# Fitting a nanobody to a charged and aromatic site on Hfx-Cass5

The site posed a mixed chemical problem: acidic and basic side chains lay beside tryptophans and alanines, so a binder had to cover nonpolar surface without stranding charges. The target was an integron cassette protein Hfx-Cass5 domain-containing protein from Shewanella, possibly a single domain of it.

Target sequence: MEVIERVEILENNQLIVVLASGGDPSYQYIYREAAEVNWDNNLKAFKSPPPREWSHSDWFHHIIKVAKNCSINLSLNNETTWVNIPNNVKEQMLVCKNT

Starting nanobody: QVQLVESGGGLVQTGDSLRLSCAASGRTSRVFTMGWFRQAPGKERELVAAISLTFGRTYYADFAKGRFTISRDNAKNMLYLRMSSLKPEDTAVYYCAASRRPYVRLTEEEYDYWGQGTQVTVSS

Co-folded model of the target and the binder:
């Protein structure tokens, strides 16, 4: 179980999902399962690429899915912070998707 | 390494339907988009249709809209192209292709894996 501390859209429009635990160095190997998602050890976050075709909510759901495929169960809670995320985008991220 | 093997090509008449199949094997867990391309003699290879495996989104070239349907059977690692209302202009070698990138609107160069192709010939 990994608690998500923060979900943030950076100034360069990349999405990050920051882990409350600070994660683990092995999370760098997510690239083996992910479509262009990387672990940023300085930010302690899974990070999307710059936008091209997919929305930020698409990237959020993909991050959850590929982390789960790596046995990393990411969860939101009432302490999760949302930085530079419009309310409509946040609502899209909170919609449960089975992909 | 991913291997792609097409089947289902052949000679048909104008107006017929045909279903192409592509069996994917090997390390398919890193494939996020699959597509069909075609190449007629003397012409450049062109996208027919693509499907994103993450969200099931599809993209079709204009000539394919309304006549062709791309689909995937995830359990069997199979990609299909159902072609209906075939015309002589559809005569080409059809290629299955796969990409580690997740977008349906990829350039040909962004597809990482290719099959050997299957001939479709539509007679008048």
């Amino acid at each position: 179980m990994e608690v998500i501390e923060r979900v943030e859209i950076l100034e360069n429009n990349q999405l990050i999902v920051v882990l409350a635990s600070g994660g683990d160095p092995s999370y760098q190997y997510i690239y083996r399962e992910a479509a262009e998602v990387n672990w940023d050890n300085n930010l302690k976050a899974f990070k999307s690429p710059p936008p091209r075709e997919w929305s930020h909510s698409d990237w959020f759901h993909h991050i959850i899915k590929v982390a789960k495929n790596c046995s990393i169960n990411l969860s939101l809670n009432n302490e999760t912070t949302w930085v530079n995320i419009p309310n409509n985008v946040k609502e899209q991220m909170l919609v449960c998707k089975n992909t | 390494q991913v291997q792609l093997v097409e089947s289902g090509g052949g000679l048909v008449q104008t107006g017929d339907s045909l279903r192409l199949s592509c069996a994917a094997s090997g390390r398919t867990s890193r494939v996020f988009t699959m597509g069909w391309f075609r190449q007629a003699p003397g012409k450049e290879r062109e996208l027919v249709a693509a499907i994103s495996l993450t969200f099931g989104r599809t993209y079709y070239a204009d000539f394919a809209k309304g006549r062709f349907t791309i689909s995937r059977d995830n359990a069997k690692n199979m990609l299909y192209l159902r072609m209906s209302s075939l015309k002589p202009e559809d005569t080409a070698v059809y290629y299955c292709a796969a990409s580690r990138r997740p977008y349906v609107r990829l350039t040909e160069e962004e597809y990482d894996y290719w099959g050997q192709g299957t001939q479709v010939t539509v007679s008048s």

All structures and outcomes here were predicted by a model, and real binding may differ. Residues were numbered sequentially along each chain, not by an antibody scheme. Each step made swaps in the incumbent, the best binder so far, and was compared with it.

## Step 1

F55->Q replaced a CDR2 ring lying against target W54 and D58, and L106->R replaced a CDR3 leucine grazing target R52. When these swaps were modeled, the complex was greatly destabilized. No reliable pose emerged. Lost aromatic packing or repulsion from target R52 could have been responsible.

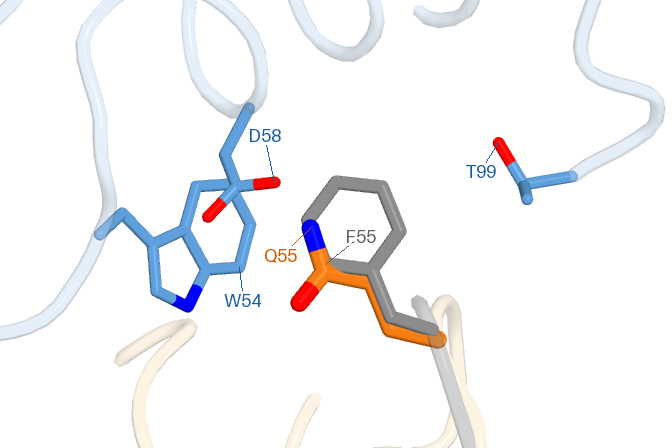
F55->Q on the earlier pose near target W54 and D58, with the old side chain gray, the new one orange and target residues blue. Dashes in these pictures mark polar contacts in a single prediction; some don't hold up in repeat predictions, and the text doesn't count them.

## Step 2

F32->K changed a CDR1 ring resting on target A34, A35 and H62, while R100->T changed a CDR3 residue brushing target A35. This variant was predicted to bind far worse. The model could not place it with confidence, perhaps because a charged lysine suited the alanine patch poorly.

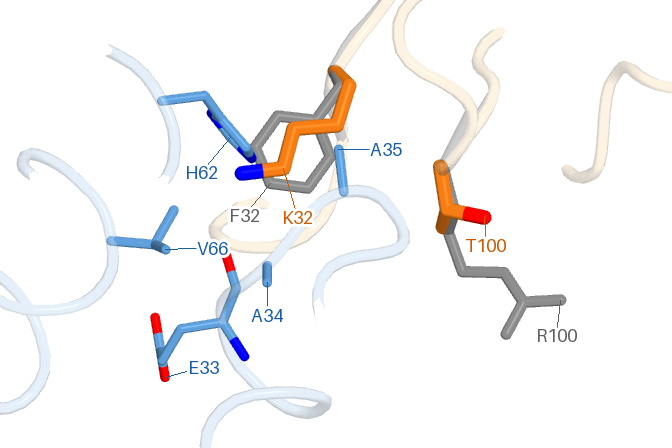
F32->K and R100->T on the earlier pose, near target A34, A35 and H62.

## Step 3

F32->Y altered that same ring. In CDR2, S52->D replaced a serine without a steady contact, and T54->F a threonine touching target W54. Once these were introduced, the predicted interaction strengthened, giving a new incumbent.

Y32 kept the old packing, D52 hydrogen-bonded to target W54, and F54 reached across target W54, H62 and K65. Fuller coverage around the tryptophan probably helped, although no swap was isolated.

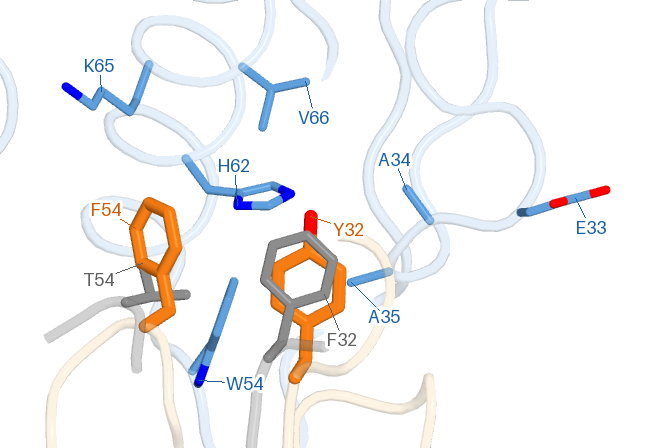
F32->Y and T54->F among target A34, A35, W54, H62 and K65.

## Step 4

F55->S removed the ring against target W54 and D58, and E110->D shortened a CDR3 acid paired with target R52. The model returned severely impaired binding, with no dependable pose. As in step 1, a polar residue at 55 may have left the tryptophan uncovered.

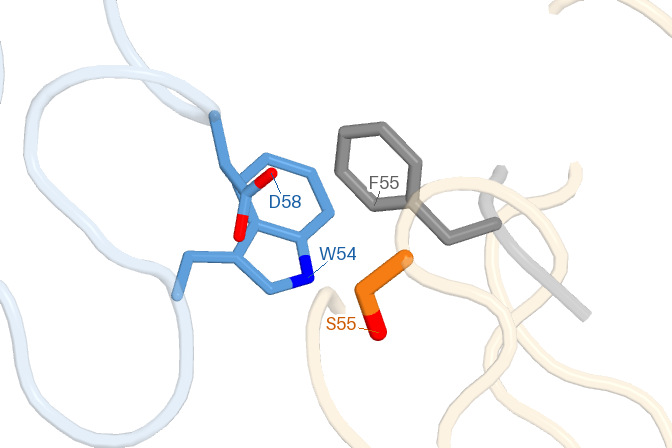
F55->S beside target W54 and D58.

## Step 5

R27->H altered a CDR1 salt bridge to target E33. Y32->M and F54->L replaced the rings on the target's alanine patch and its W54, H62 and K65 surface. Together, the swaps sharply reduced predicted affinity. The pose became uncertain, suggesting that flexible nonpolar chains could not stand in for the rings, or that the arginine's charge was missed.

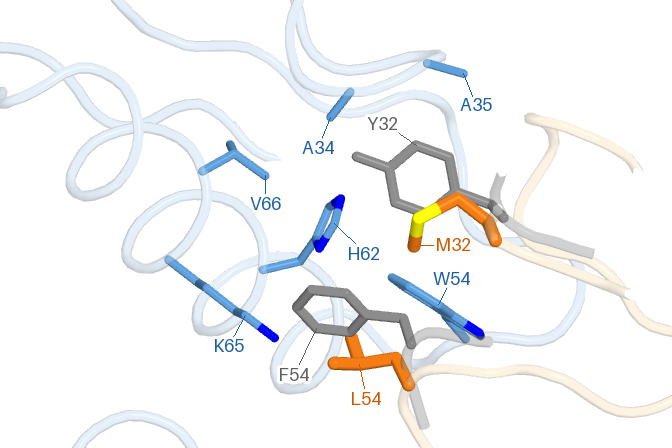
F54->L and Y32->M near target A34, A35, W54 and H62.

## Step 6

R27->K and R30->Y changed CDR1 arginines then paired with target E33, and D52->Q changed a hydrogen-bond partner of target W54. When this set was modeled, the complex was heavily destabilized and no clear pose remained. Lysine preserved the charge at 27, but the combination may have disrupted both polar anchors.

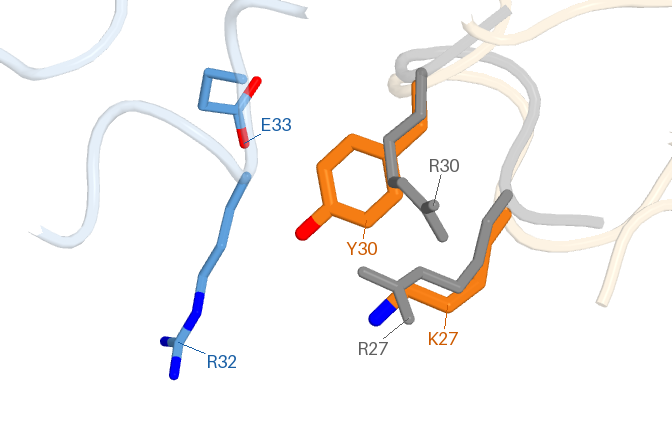
R30->Y and R27->K near target R32 and E33.

## Step 7

D52->S reverted the aspartate bonded to target W54, while V104->I enlarged a CDR3 residue whose backbone bonded to target E53. This variant was expected to bind much worse. I104 kept the backbone bond and added packing on target E53, but S52 made no steady contact. The lost aspartate bond was a plausible cause, as was extra nonpolar bulk beside an acid.

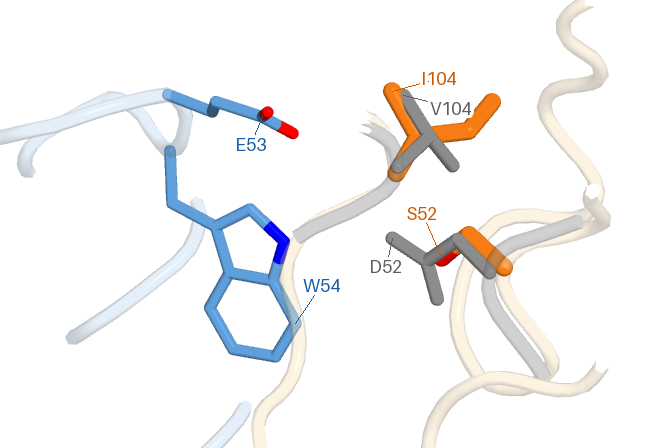
V104->I and D52->S beside target E53 and W54.

## Step 8

V104->T revisited the valine bonded through its backbone to target E53, and D112->N changed a CDR3 residue with no steady contact. With both introduced, the modeled interaction strengthened, and the variant became the incumbent.

Threonine kept valine's shape and backbone bond while adding a side-chain hydrogen bond to target E53, a likely contributor. N112 stayed off the interface. Binder S29 and Y32 gained hydrogen bonds to target E33, and binder R105 paired with target E53, although E110 lost its salt bridge.

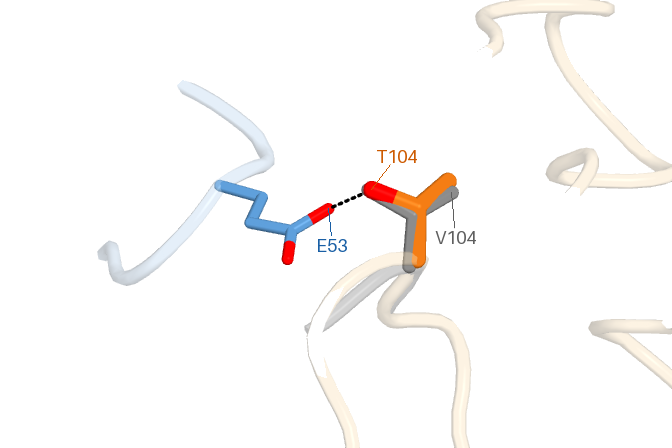
V104->T beside target E53.

## Step 9

R30->G removed a side chain now resting on target R32 and bonded to its backbone. F54->E replaced the ring on target W54, H62 and K65. The model indicated improved binding, and both swaps were carried forward.

E54 still packed on target W54, but also hydrogen-bonded to H62 and formed a salt bridge with K65, apparently matching their polar ends better than a ring had. G30 made little contact and may have relieved repulsion from target R32. Binder R105 lost its salt bridge.

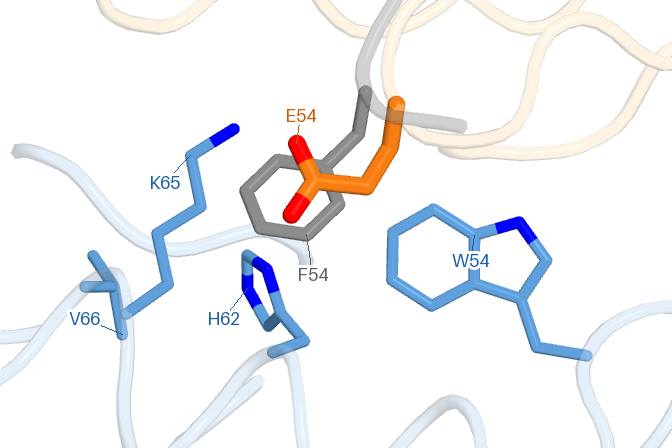
F54->E among target W54, H62 and K65.

## Step 10

S29->K replaced a hydrogen-bond donor to target E33, and L106->N replaced the leucine skimming target R52. The pair reduced predicted affinity. Despite its complementary charge, K29 scarcely reached target E33, and N106 remained peripheral. Binder R27 lost its salt bridge and P102 and R105 each lost a backbone bond, which evidently outweighed new contacts from R100 and E110.

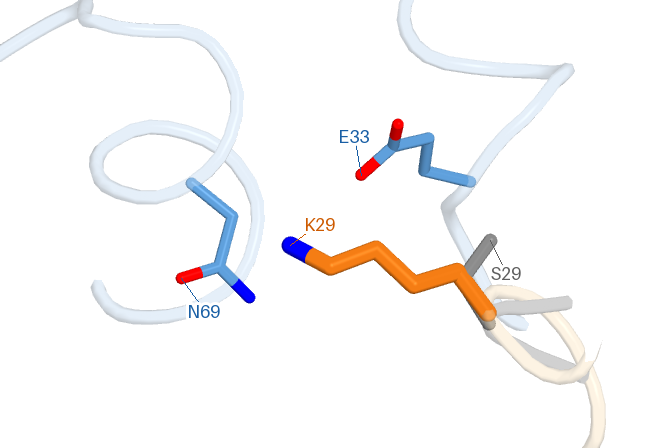
S29->K near target E33 and N69.

## Step 11

In CDR3, R101->N replaced a salt-bridge partner of target E36 that also lay near target R52. R105->N changed a residue whose backbone bonded to target R52 and E53. When these were modeled, the complex was strongly destabilized, leaving no trustworthy pose. The loop probably needed positive charge beside the target's glutamates.

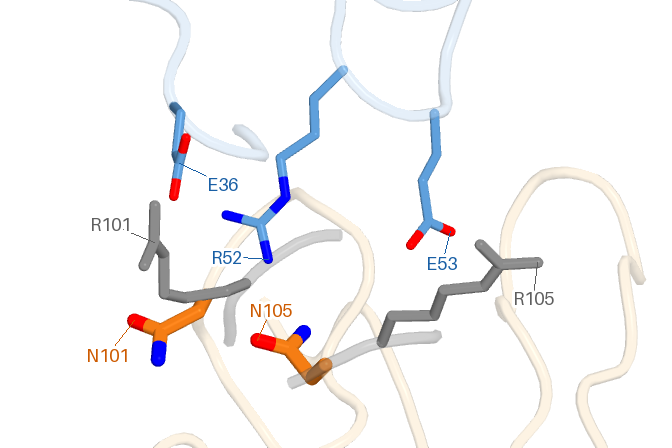
R101->N and R105->N on the earlier pose, near target E36, R52 and E53.

## Step 12

Y32->Q removed the ring covering target E33, A34, A35 and H62, while T104->N replaced the threonine bonded to target E53. The variant was predicted to bind far worse. Q32 left the alanines, N104 shifted to target R52, and binder E54 lost its salt bridge to target K65. Polarity alone seemed insufficient without the matching shape.

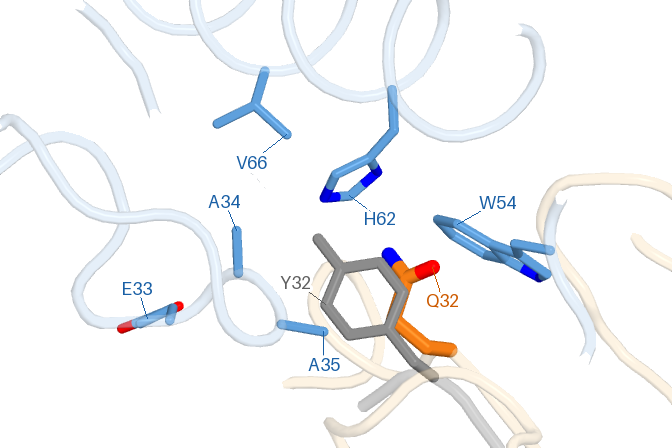
Y32->Q near target E33, A34, A35 and H62.

## Step 13

R100->I changed a residue at the fringe of target Y31 and R32. P102->A changed a CDR3 proline nestled against target A35, E36, W54 and W59, with a backbone bond to W54. Once these were introduced, the computed interaction weakened greatly.

I100 only brushed target A35. A102 still touched both tryptophans, but its backbone bond moved to target E36, and binder S29, E54 and Y103 lost hydrogen bonds. Proline's rigidity may have held the loop in register.

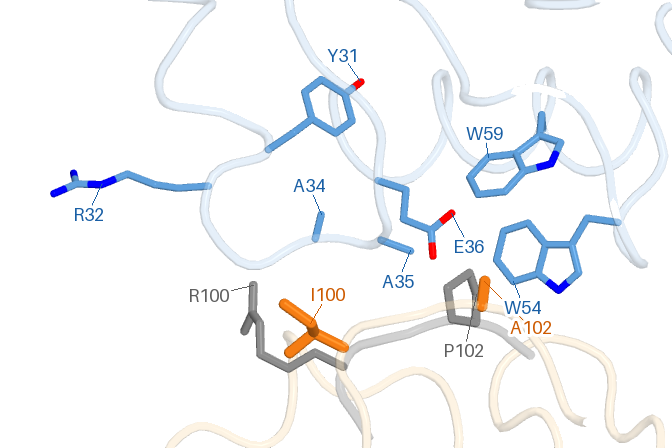
P102->A and R100->I near target A35, E36, W54 and W59.

## Step 14

Y32->R replaced the ring on the target's alanine patch, and D52->M the aspartate bonded to target W54. The model pointed to badly impaired binding and settled on no pose. Arginine likely fitted the patch poorly, and methionine could not reproduce the carboxylate's hydrogen bond.

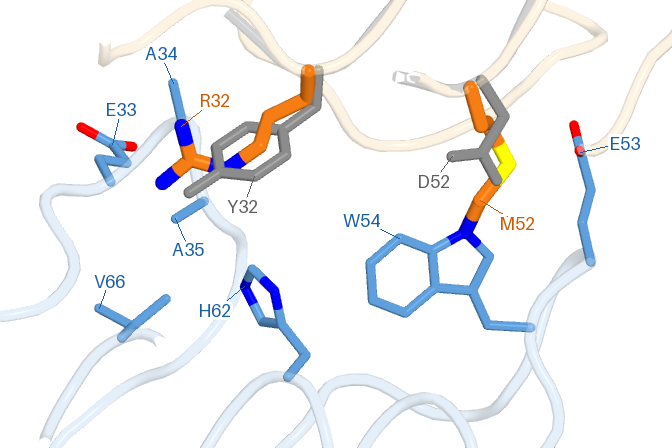
Y32->R and D52->M near target A34, A35, W54 and H62.

## Step 15

Y32->S shrank the same ring to a small polar group. Y103->F removed the hydroxyl from a CDR3 tyrosine that bonded to target E36 and packed on E36, R52 and E53. These swaps cut predicted affinity steeply, and placement was unreliable. Either the uncovered alanines or the missing hydroxyl could have explained it.

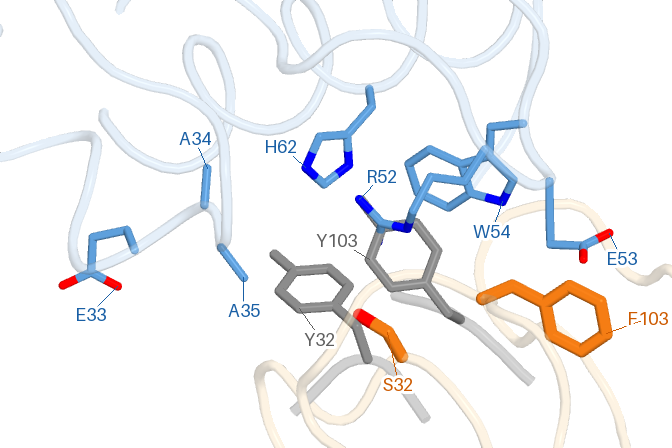
Y103->F and Y32->S near target A34, A35, R52 and E53.

## Step 16

R27->I and R57->Y, in CDR1 and CDR2, replaced arginines paired with target E33 and D58, respectively. When both were modeled, the complex was greatly destabilized, with no convincing pose. Neither replacement could form a salt bridge, which was the likely cost.

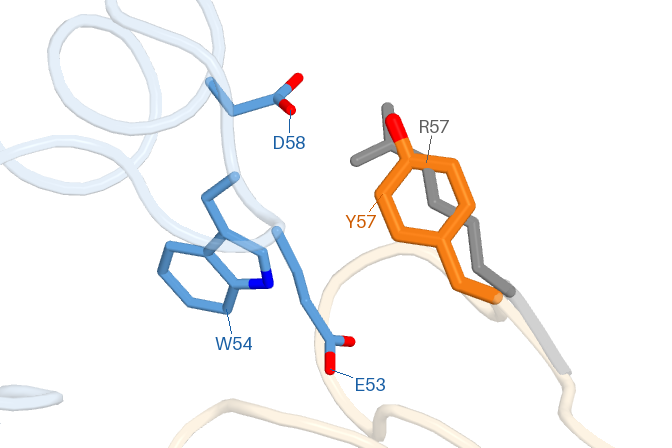
R57->Y on the earlier pose, near target E53, W54 and D58.

## What the predictions favored

The best design came from step 9 and differed from the start by R30->G, F32->Y, S52->D, T54->E, V104->T and D112->N. It had a confidently modeled interface and was predicted to bind far better than the starting nanobody.

Final sequence: QVQLVESGGGLVQTGDSLRLSCAASGRTSGVYTMGWFRQAPGKERELVAAIDLEFGRTYYADFAKGRFTISRDNAKNMLYLRMSSLKPEDTAVYYCAASRRPYTRLTEEEYNYWGQGTQVTVSS

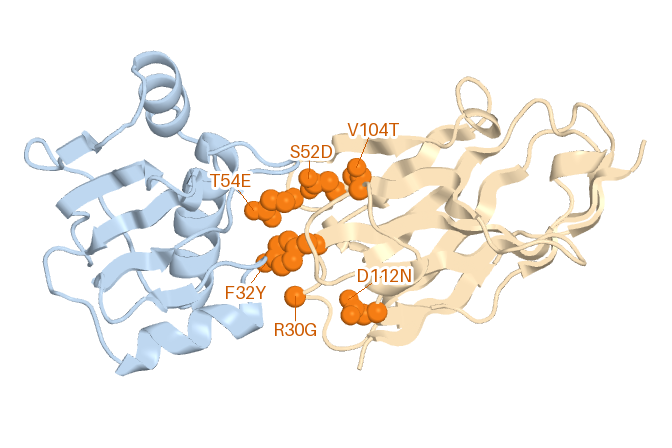
The final complex, with the target pale blue, the binder pale orange and side chains differing from the start as orange spheres.

Because swaps always came in groups, preferences at single positions remained inferences. The predictions favored an aromatic ring at binder position 32 over target A34, A35 and H62, and F55 and a rigid P102 against target W54. Beside that tryptophan, they favored D52 as a hydrogen-bond acceptor and E54 reaching target H62 and K65.

The target's acids were best met by arginines and hydroxyls: binder R27 and S29 at E33, R57 at D58, R101 and Y103 at E36, and T104 at E53, supported by backbone bonds from 104 and 105. Position 30 did not need a side chain. The predictions argued against losing the rings at 32 and 55, neutralizing the salt-bridging arginines, or exchanging the short polar residues at 29, 52 and 104 for longer ones.